# Changes to a minibinder for a flatworm replication factor C C-terminal domain protein

Target, a replication factor C C-terminal domain-containing protein from Platyhelminthes: MVTSENVFKVCDEPHPMLVKQLLDECVKGQLSAAHKILRHLWTLGYSAEDILSILFRVLKNHPMEEYIKLEFLREVGLVHLRVAEGLGTHLQLAGLVARLCKVVLPGSAV

Starting design, a 68-residue minibinder: SRRAARILGRQLKALFKVALKSADGSEEGKRIYRLLLRIVAELLSSVPGSPEELPQIAREAFREAERD

Predicted starting complex, target first:
């Protein structure tokens, strides 16, 4: 008997490696590269919620300085809660990427 | 909403885990803890609804973070 679980496995949602690459670029402050990965995820059809769920999991396990990790968790958490309440738009994730890159850039006011 | 509350709980657990790892009595550990408290307050204020259940969510997340 064909089950929905078998079909779901074939249609796995956001490749963790793409989301990990997105995070890696944010940690390096590479806004342009991070934005390109985000756009790629959008062309592949992933929802904001899908991207955020994987990003949160990857972030939890990503080795980084504790202060930066707390700031990243803050930014991801705020956007995730907004998306969960139905405010999920492309702009939310684009803004998130910009703010994450800002956290790590020298001389940033934030 | 129930979904936002579940997400919040997971977020708080992750934040507490970072802070617990840094809890060594040092000045750096105290800085981490103060930042954590500000972030927790901000996240709690971003969830619409009942303020009565929010402290309970935070307490449960902390207990889970301590166990792990």
């Amino acid at each position: 008997m064909v089950t929905s679980e078998n079909v779901f496995k074939v249609c796995d949602e956001p490749h963790p490696m793409l989301v990990k690459q997105l995070l890696d670029e944010c940690v390096k402050g590479q806004l342009s590269a991070a934005h390109k990965i985000l756009r790629h995820l959008w062309t592949l059809g992933y929802s904001a919620e899908d991207i955020l769920s994987i990003l949160f999991r990857v972030l939890k396990n990503h080795p980084m300085e504790e202060y930066i990790k707390l700031e990243f968790l803050r930014e991801v958490g705020l956007v995730h809660l907004r998306v969960a309440e139905g405010l999920g738009t492309h702009l939310q994730l684009a803004g998130l990427v910009a703010r994450l890159c800002k956290v790590v850039l020298p001389g940033s006011a934030v | 909403s129930r979904r936002a509350a579940r997400i919040l709980g997971r977020q708080l657990k992750a934040l507490f885990k970072v802070a617990l790892k840094s809890a060594d009595g040092s000045e750096e550990g105290k800085r981490i803890y103060r930042l954590l408290l500000r972030i927790v307050a901000e996240l709690l204020s971003s969830v619409p609804g009942s303020p009565e259940e929010l402290p309970q969510i935070a307490r449960e997340a902390f207990r889970e973070a301590e166990r792990d």

The site is a mostly helical surface of the target. Its centre is largely nonpolar, formed by F56, L70, L73, G77, L78 and L81, and is bordered by charged residues such as E49, E66, E71, R74 and E85. The binder lays two helices across it: helix 1 runs from target E85 past F56 to E66, and helix 2 returns along Y67, L70, R74 and L78.

All structures and binding effects described here are predicted by computation, and none is measured. Each candidate is made from the running best and compared with it.

## 1. K21R/L35R

Binder K21, in helix 1, has no stable contact with the target. L35, in helix 2, rests against target Y67, L70 and E71. For K21R/L35R, predicted binding to the target is higher, and this candidate becomes the running best.

R21 forms a salt bridge with target E66. R35 keeps the Y67 and L70 contacts and pairs with E71, while binder L36 now reaches L70. The arginines also approach like charges, target K69 and R74 respectively. Pairing with the acidic rim plausibly outweighs that repulsion, though neither change is tested alone.

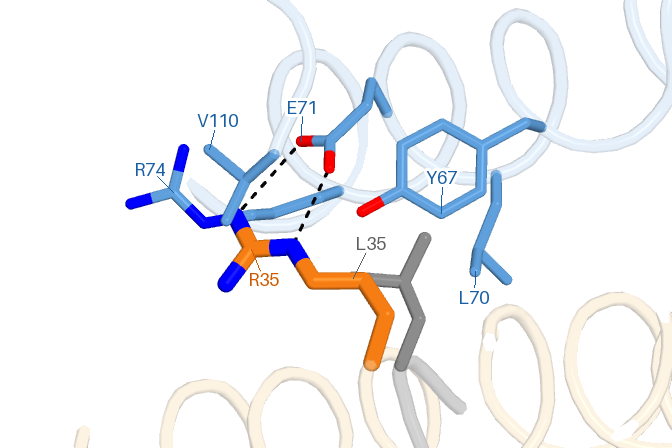
L35R beside target Y67, L70, E71 and R74, with the old side chain in gray, the new one in orange and target residues in blue. Dashes in these pictures mark polar contacts in a single prediction; the text follows the consensus of the predictions, so the two can differ.

## 2. S1Y/L15H

Binder S1, at the N-terminus, hydrogen-bonds to target E85, and L15 in helix 1 lies against target L70 and L73. According to the structural model, S1Y/L15H greatly decreases binding to the target. The running best stays.

The variant has no reliable placement on the target, so its contacts cannot be read. A polar imidazole between leucines is a likely problem, although the bulky terminal tyrosine may also contribute.

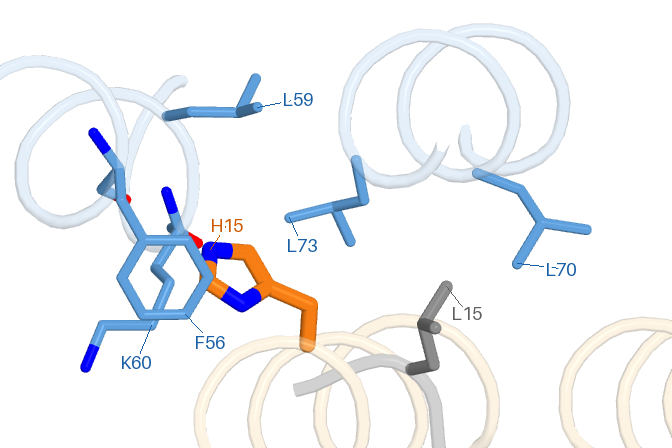
L15H laid onto the earlier design's pose, with target F56, K60, L70 and L73.

## 3. I7V/E28D

Binder I7 in helix 1 touches target H80 and L81, while E28 in helix 2 sits near the similarly charged target E65. The I7V/E28D variant is predicted to bind the target less tightly than the running best and is set aside.

V7 retains both contacts and adds A84, and D28 has no lasting partner. Elsewhere, binder Q11 gains target F56, but the S1–E85, R10–F56 and A14–L73 binder–target contacts disappear. The smaller valine may let helix 1 settle differently, but the two changes cannot be separated.

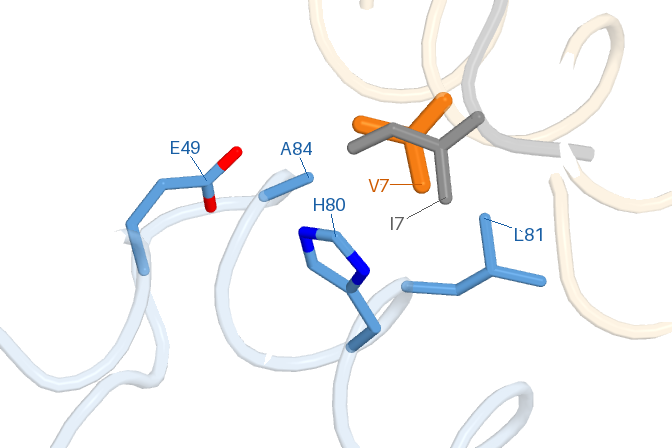
I7V with target E49, H80, L81 and A84.

## 4. I39M

Binder I39, in helix 2, nestles against target L70 and R74. In simulations of the complex, the I39M variant binds far less favorably than the running best, so it is dropped.

No dependable bound arrangement emerges. Methionine is also hydrophobic, which suggests that shape matters here: a compact, branched isoleucine may fit where a longer, flexible chain does not.

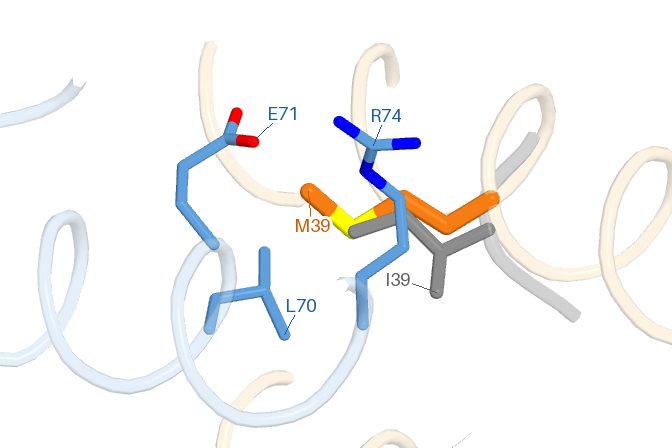
I39M with target L70, E71 and R74.

## 5. L36A

Binder L36, in helix 2, touches target L70. L36A is predicted to stabilize the complex with the target and joins the running best.

A36 still meets L70, while binder A14 loses target L73 and L15 loses L70. These contacts do not explain the gain. One possibility is that a smaller side chain relieves crowding around L70.

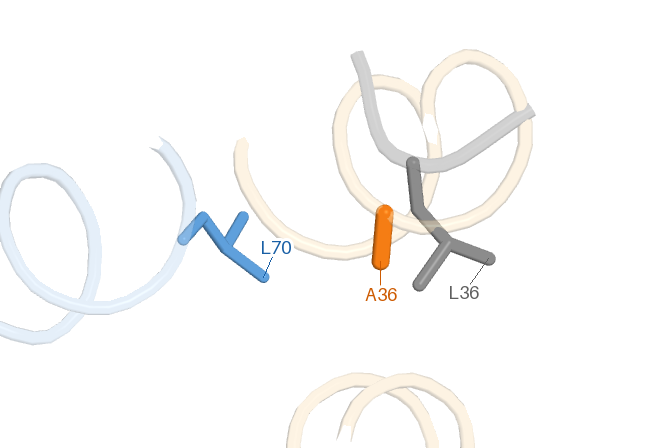
L36A with target L70.

## 6. R10D

Binder R10, in helix 1, leans on target F56. R10D is expected to leave the binder about as potent at binding the target as the running best, and is not kept.

D10 also touches F56. Since both shortening the side chain and reversing its charge are tolerated, this contact probably owes little to arginine's chemistry.

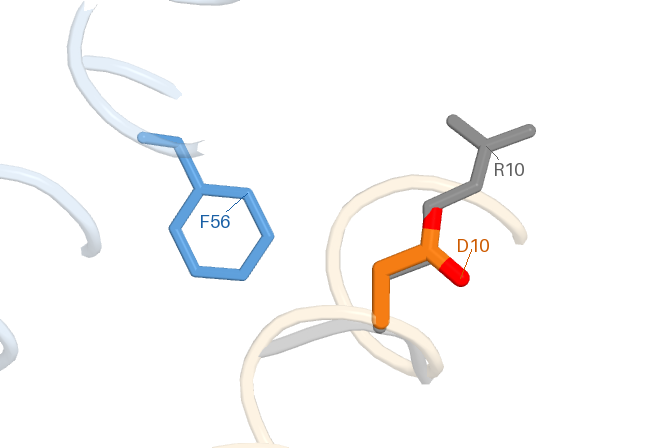
R10D with target F56.

## 7. R10F/V18N

In helix 1, binder R10 contacts target F56 and V18 contacts target L70. For R10F/V18N, computed binding to the target is lower, and the running best stands.

F10 stays on F56. N18 keeps L70 and hydrogen-bonds to target E66, and the backbone of binder S1 bonds to E85. Burying a polar amide beside a leucine may cost more than these bonds return. The tolerance of R10D points toward V18N, without clearing the phenylalanine.

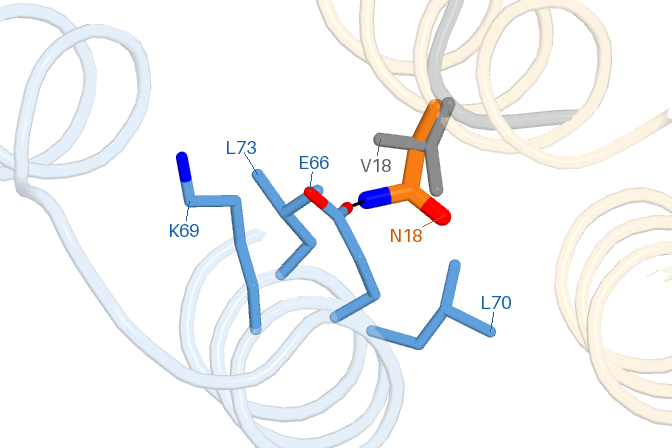
V18N with target E66, K69, L70 and L73.

## 8. Q11Y/S22N

Binder Q11, midway along helix 1, touches target F56, G77 and L81 and hydrogen-bonds to the G77 backbone. S22, farther along, only grazes target E66. According to the structural model, Q11Y/S22N increases binding to the target, and both changes are carried forward.

Y11 gives up L81 and the backbone bond but spreads over F56, L73, V76, G77 and H80, hydrogen-bonding to H80. N22 hydrogen-bonds to E66. Binder A14 regains L73, the S1 backbone bonds to E85, and L43 leaves G77. Glycine has no side chain, so G77 probably leaves a hollow that suits an aromatic ring, though the gain belongs to the pair of changes.

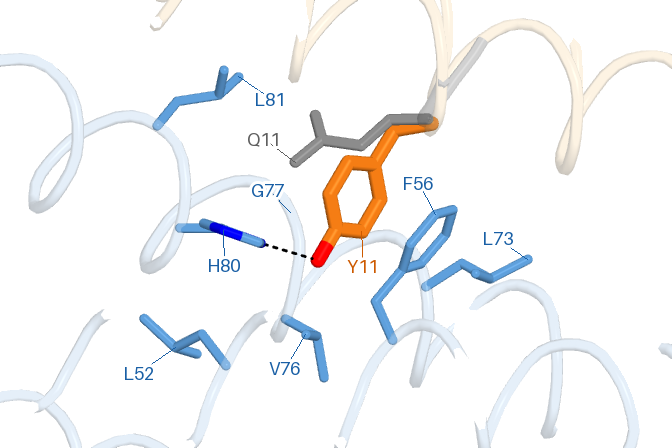
Q11Y with target F56, L73, V76, G77, H80 and L81.

## 9. A4L/K13H

In helix 1, binder A4 touches target E85, and K13 has no consistent target partner. The A4L/K13H variant is predicted to bind less tightly than the running best and is not adopted.

L4 covers target L81, A84 and E85, while H13 remains unengaged. Binder L43 and P48 gain G77 and E85 respectively, but S1 loses its bond to E85 and R3 no longer lies snugly against E49. Leucine may disturb the N-terminus, or histidine may support the helix less well than lysine.

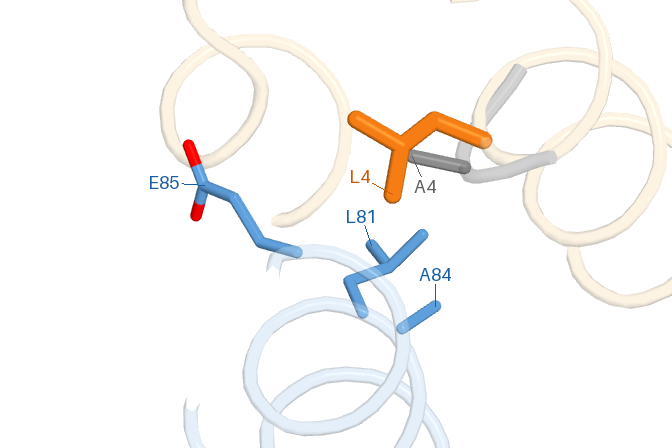
A4L with target L81, A84 and E85.

## 10. R10S/R35I

Binder R10 touches target F56. R35 lies on target Y67 and L70 and pairs with E71, close to the positive R74. In simulations, the R10S/R35I variant binds about as favorably as the running best, which is retained.

S10 keeps F56, and I35 keeps Y67 and L70. Binder E28 and I32 pick up Y67 and L43 picks up G77, while I32 and A36 leave L70. The E71 salt bridge appears dispensable, perhaps because the repulsion from R74 disappears with it.

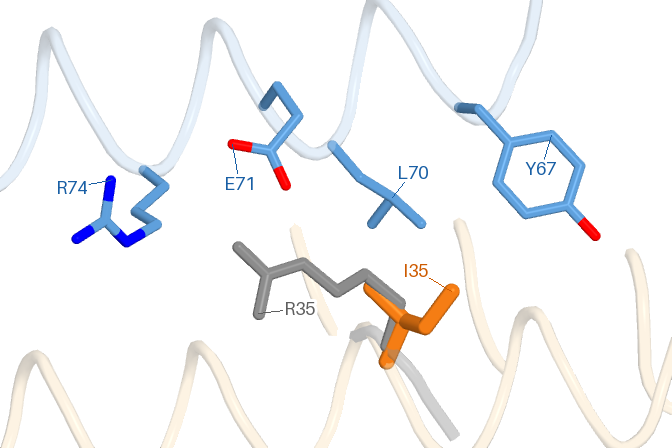
R35I with target Y67, L70, E71 and R74.

## 11. R10I/E42D

Binder R10 sits on target F56, and E42 in helix 2 lies along target R74 and forms a salt bridge with it. R10I/E42D leaves the predicted stability of the complex essentially unchanged and is not carried forward.

I10 maintains the F56 contact. The shorter D42 preserves the salt bridge without lying along R74, and binder L43 reaches G77. Neither position seems to demand a particular length.

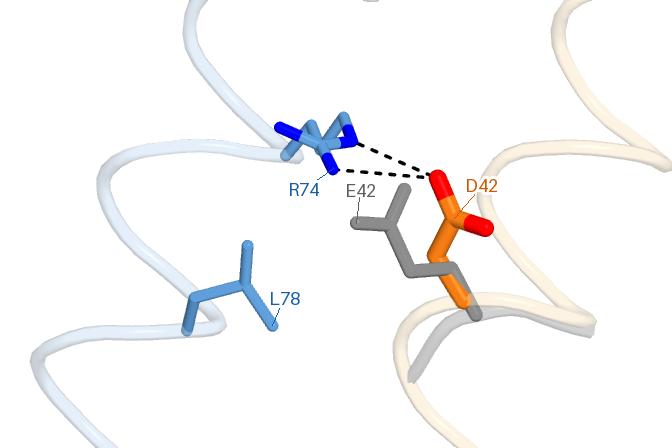
E42D with target R74 and L78.

## 12. S1G

Binder S1 hydrogen-bonds to target E85 through its backbone. S1G is expected to make the binder neither more nor less potent at binding the target, so serine stays.

G1 makes the same bond. A backbone interaction needs no side chain, which likely explains the tolerance.

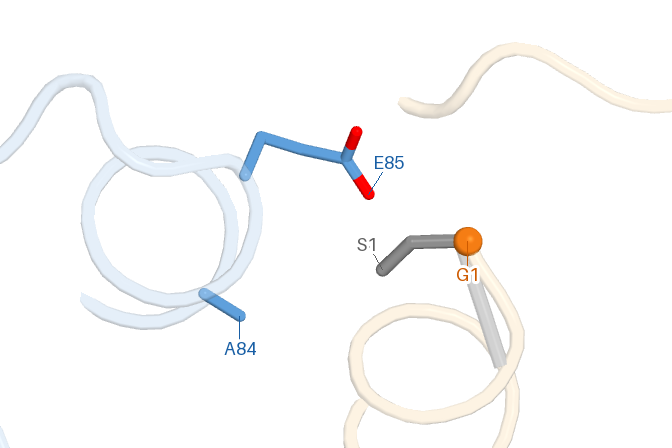
S1G with target A84 and E85.

## 13. A4L/L15V

Binder A4 contacts target E85, and L15 contacts target L73. For A4L/L15V, modelled binding to the target is steady, and the running best is unchanged.

L4 again spans L81, A84 and E85, and V15 holds L73. Binder V18 and N22 settle against E66, L43 trades L81 for G77, and S1 loses its E85 bond. Position 15 seems to accept a smaller side chain that remains nonpolar.

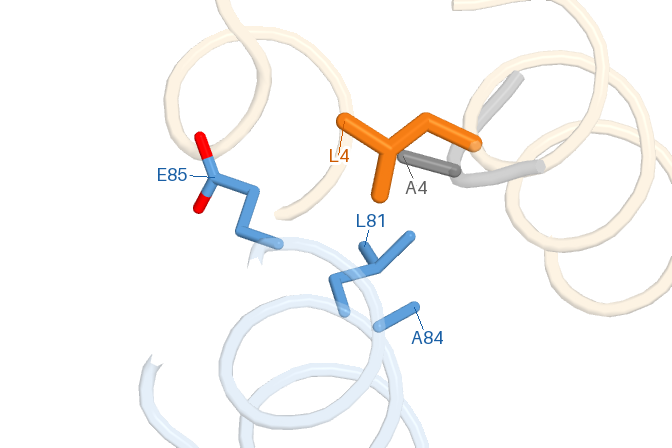
A4L with target L81, A84 and E85.

## 14. A36V

Binder A36 touches target L70. According to the structural model, A36V leaves binding largely unaffected, and alanine is retained.

V36 keeps L70. Binder E42 gains L78 and L43 gains G77, while I32 loses L70 and R35 loses Y67. Together with L36A, this suggests there is room for valine, whereas leucine fits less comfortably.

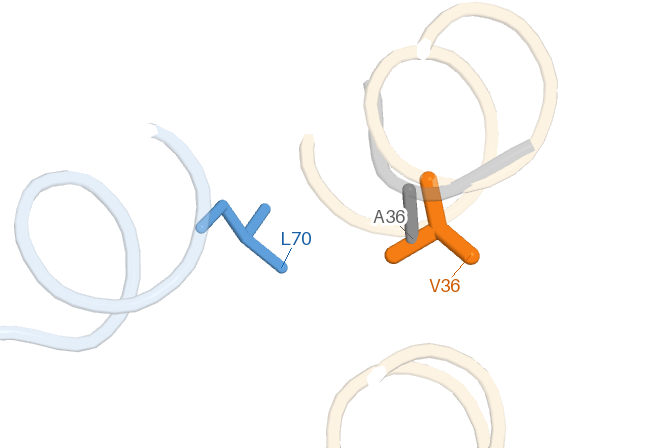
A36V with target L70.

## 15. R3E/R31V

Binder R3 in helix 1 rests on target E49 and forms a salt bridge with it. R31 in helix 2 touches target Y67. The R3E/R31V variant is predicted to bind about as tightly as the running best and does not replace it.

E3 now faces a like charge in E49, and V31 keeps Y67. Binder I32 gains E66 and Y67, and E28 is no longer near E65. The outlying salt bridge may be worth little in water, or the helix 2 adjustments may offset its loss.

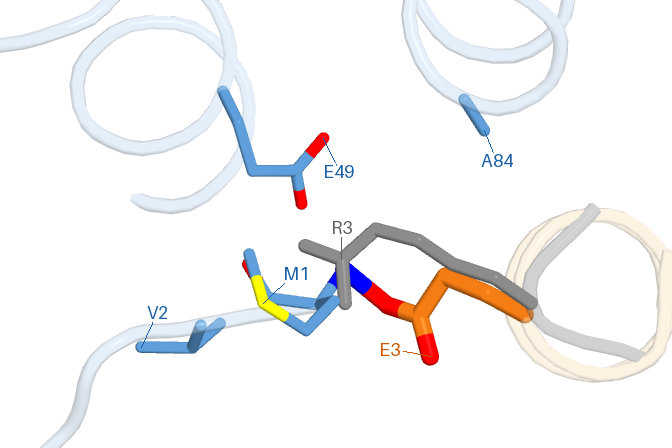
R3E with target M1, V2, E49 and A84.

## 16. A4L/N22S

Binder A4 touches target E85, and N22 hydrogen-bonds to target E66. In simulations, the A4L/N22S variant binds about as favorably as the running best and is not kept.

L4 reaches L81, A84 and E85, while S22 just brushes E66. Binder L43 gains G77, S1 loses its E85 bond, R3 loosens against E49, and E28 moves away from E65. Unless leucine is compensating, Y11 probably matters more than N22 in candidate 8. With A4L tolerated in two pairings, K13H also becomes the likelier liability in candidate 9.

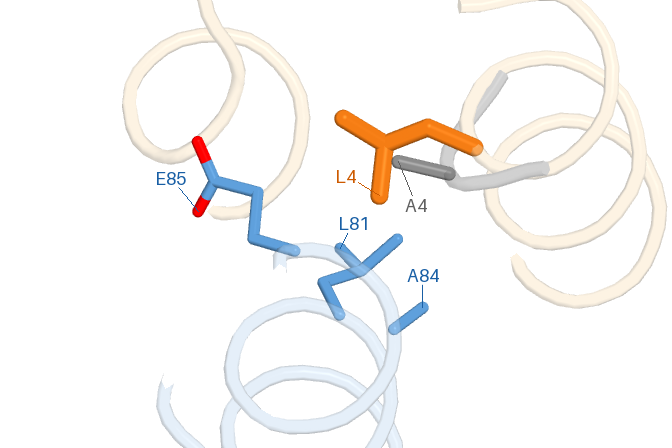
A4L with target L81, A84 and E85.

## 17. E42R

Binder E42 lies against target R74 in a salt bridge. E42R is computed to leave the stability of the complex about the same, and glutamate remains.

R42 sits near the like charge of R74 but touches target L78, and binder L43 gains G77. The added packing may balance the lost bridge, or that bridge may contribute little.

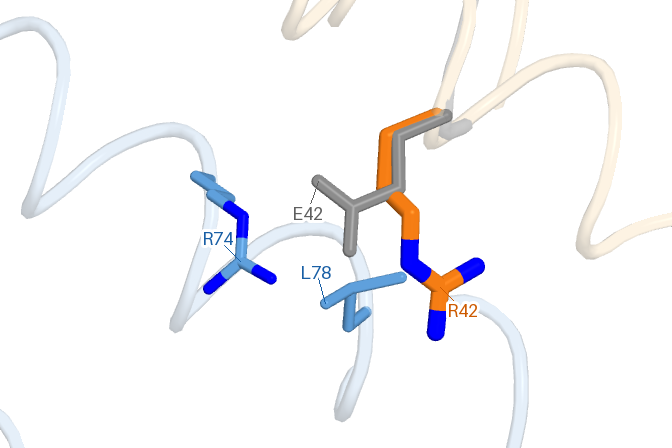
E42R with target R74 and L78.

## The best design

The overall best is candidate 8, which carries Q11Y/K21R/S22N/L35R/L36A. It is predicted to bind far better than the starting design, with a confidently modelled interface.

Final sequence: SRRAARILGRYLKALFKVALRNADGSEEGKRIYRRALRIVAELLSSVPGSPEELPQIAREAFREAERD

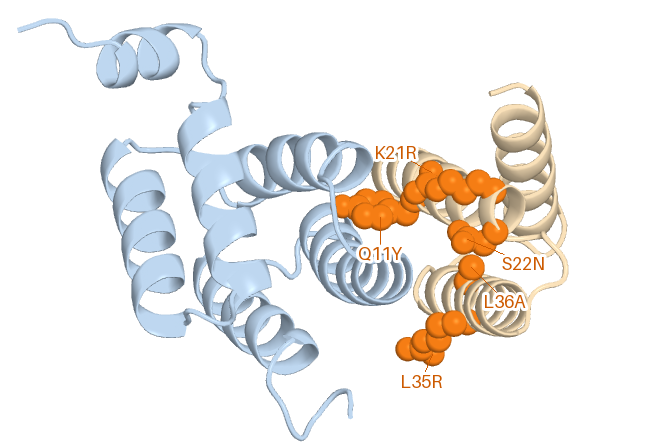
The whole final complex, with the target in pale blue, the binder in pale orange and side chains that differ from the start as orange spheres.

## What this target wants from a binder

The predictions favor a well-fitted nonpolar centre. On helix 1, that means tyrosine at binder position 11 over target G77 and H80, leucine or valine at 15 against L73, valine at 18 against L70, and I7 and L8 on L81. On helix 2, they favor isoleucine at 39 and a small residue, alanine or valine, at 36, both beside target L70. Binder L43 and V47 complete the cover of L78 and L81 but are never varied.

The rim is more forgiving. Binder R21 and N22 engage target E66 and R35 engages E71, all introduced in pairs with predicted gains, yet no single polar contact is shown to be essential. Position 10 accepts acidic, small polar and aliphatic residues, and charge reversals at 3 and 42 are tolerated.

The predictions most clearly disfavor methionine at 39, and they prefer alanine to leucine at 36. Polar residues at 15 or 18, tyrosine at 1, phenylalanine at 10, histidine at 13 and I7V/E28D also warrant caution, although that evidence comes only from paired changes.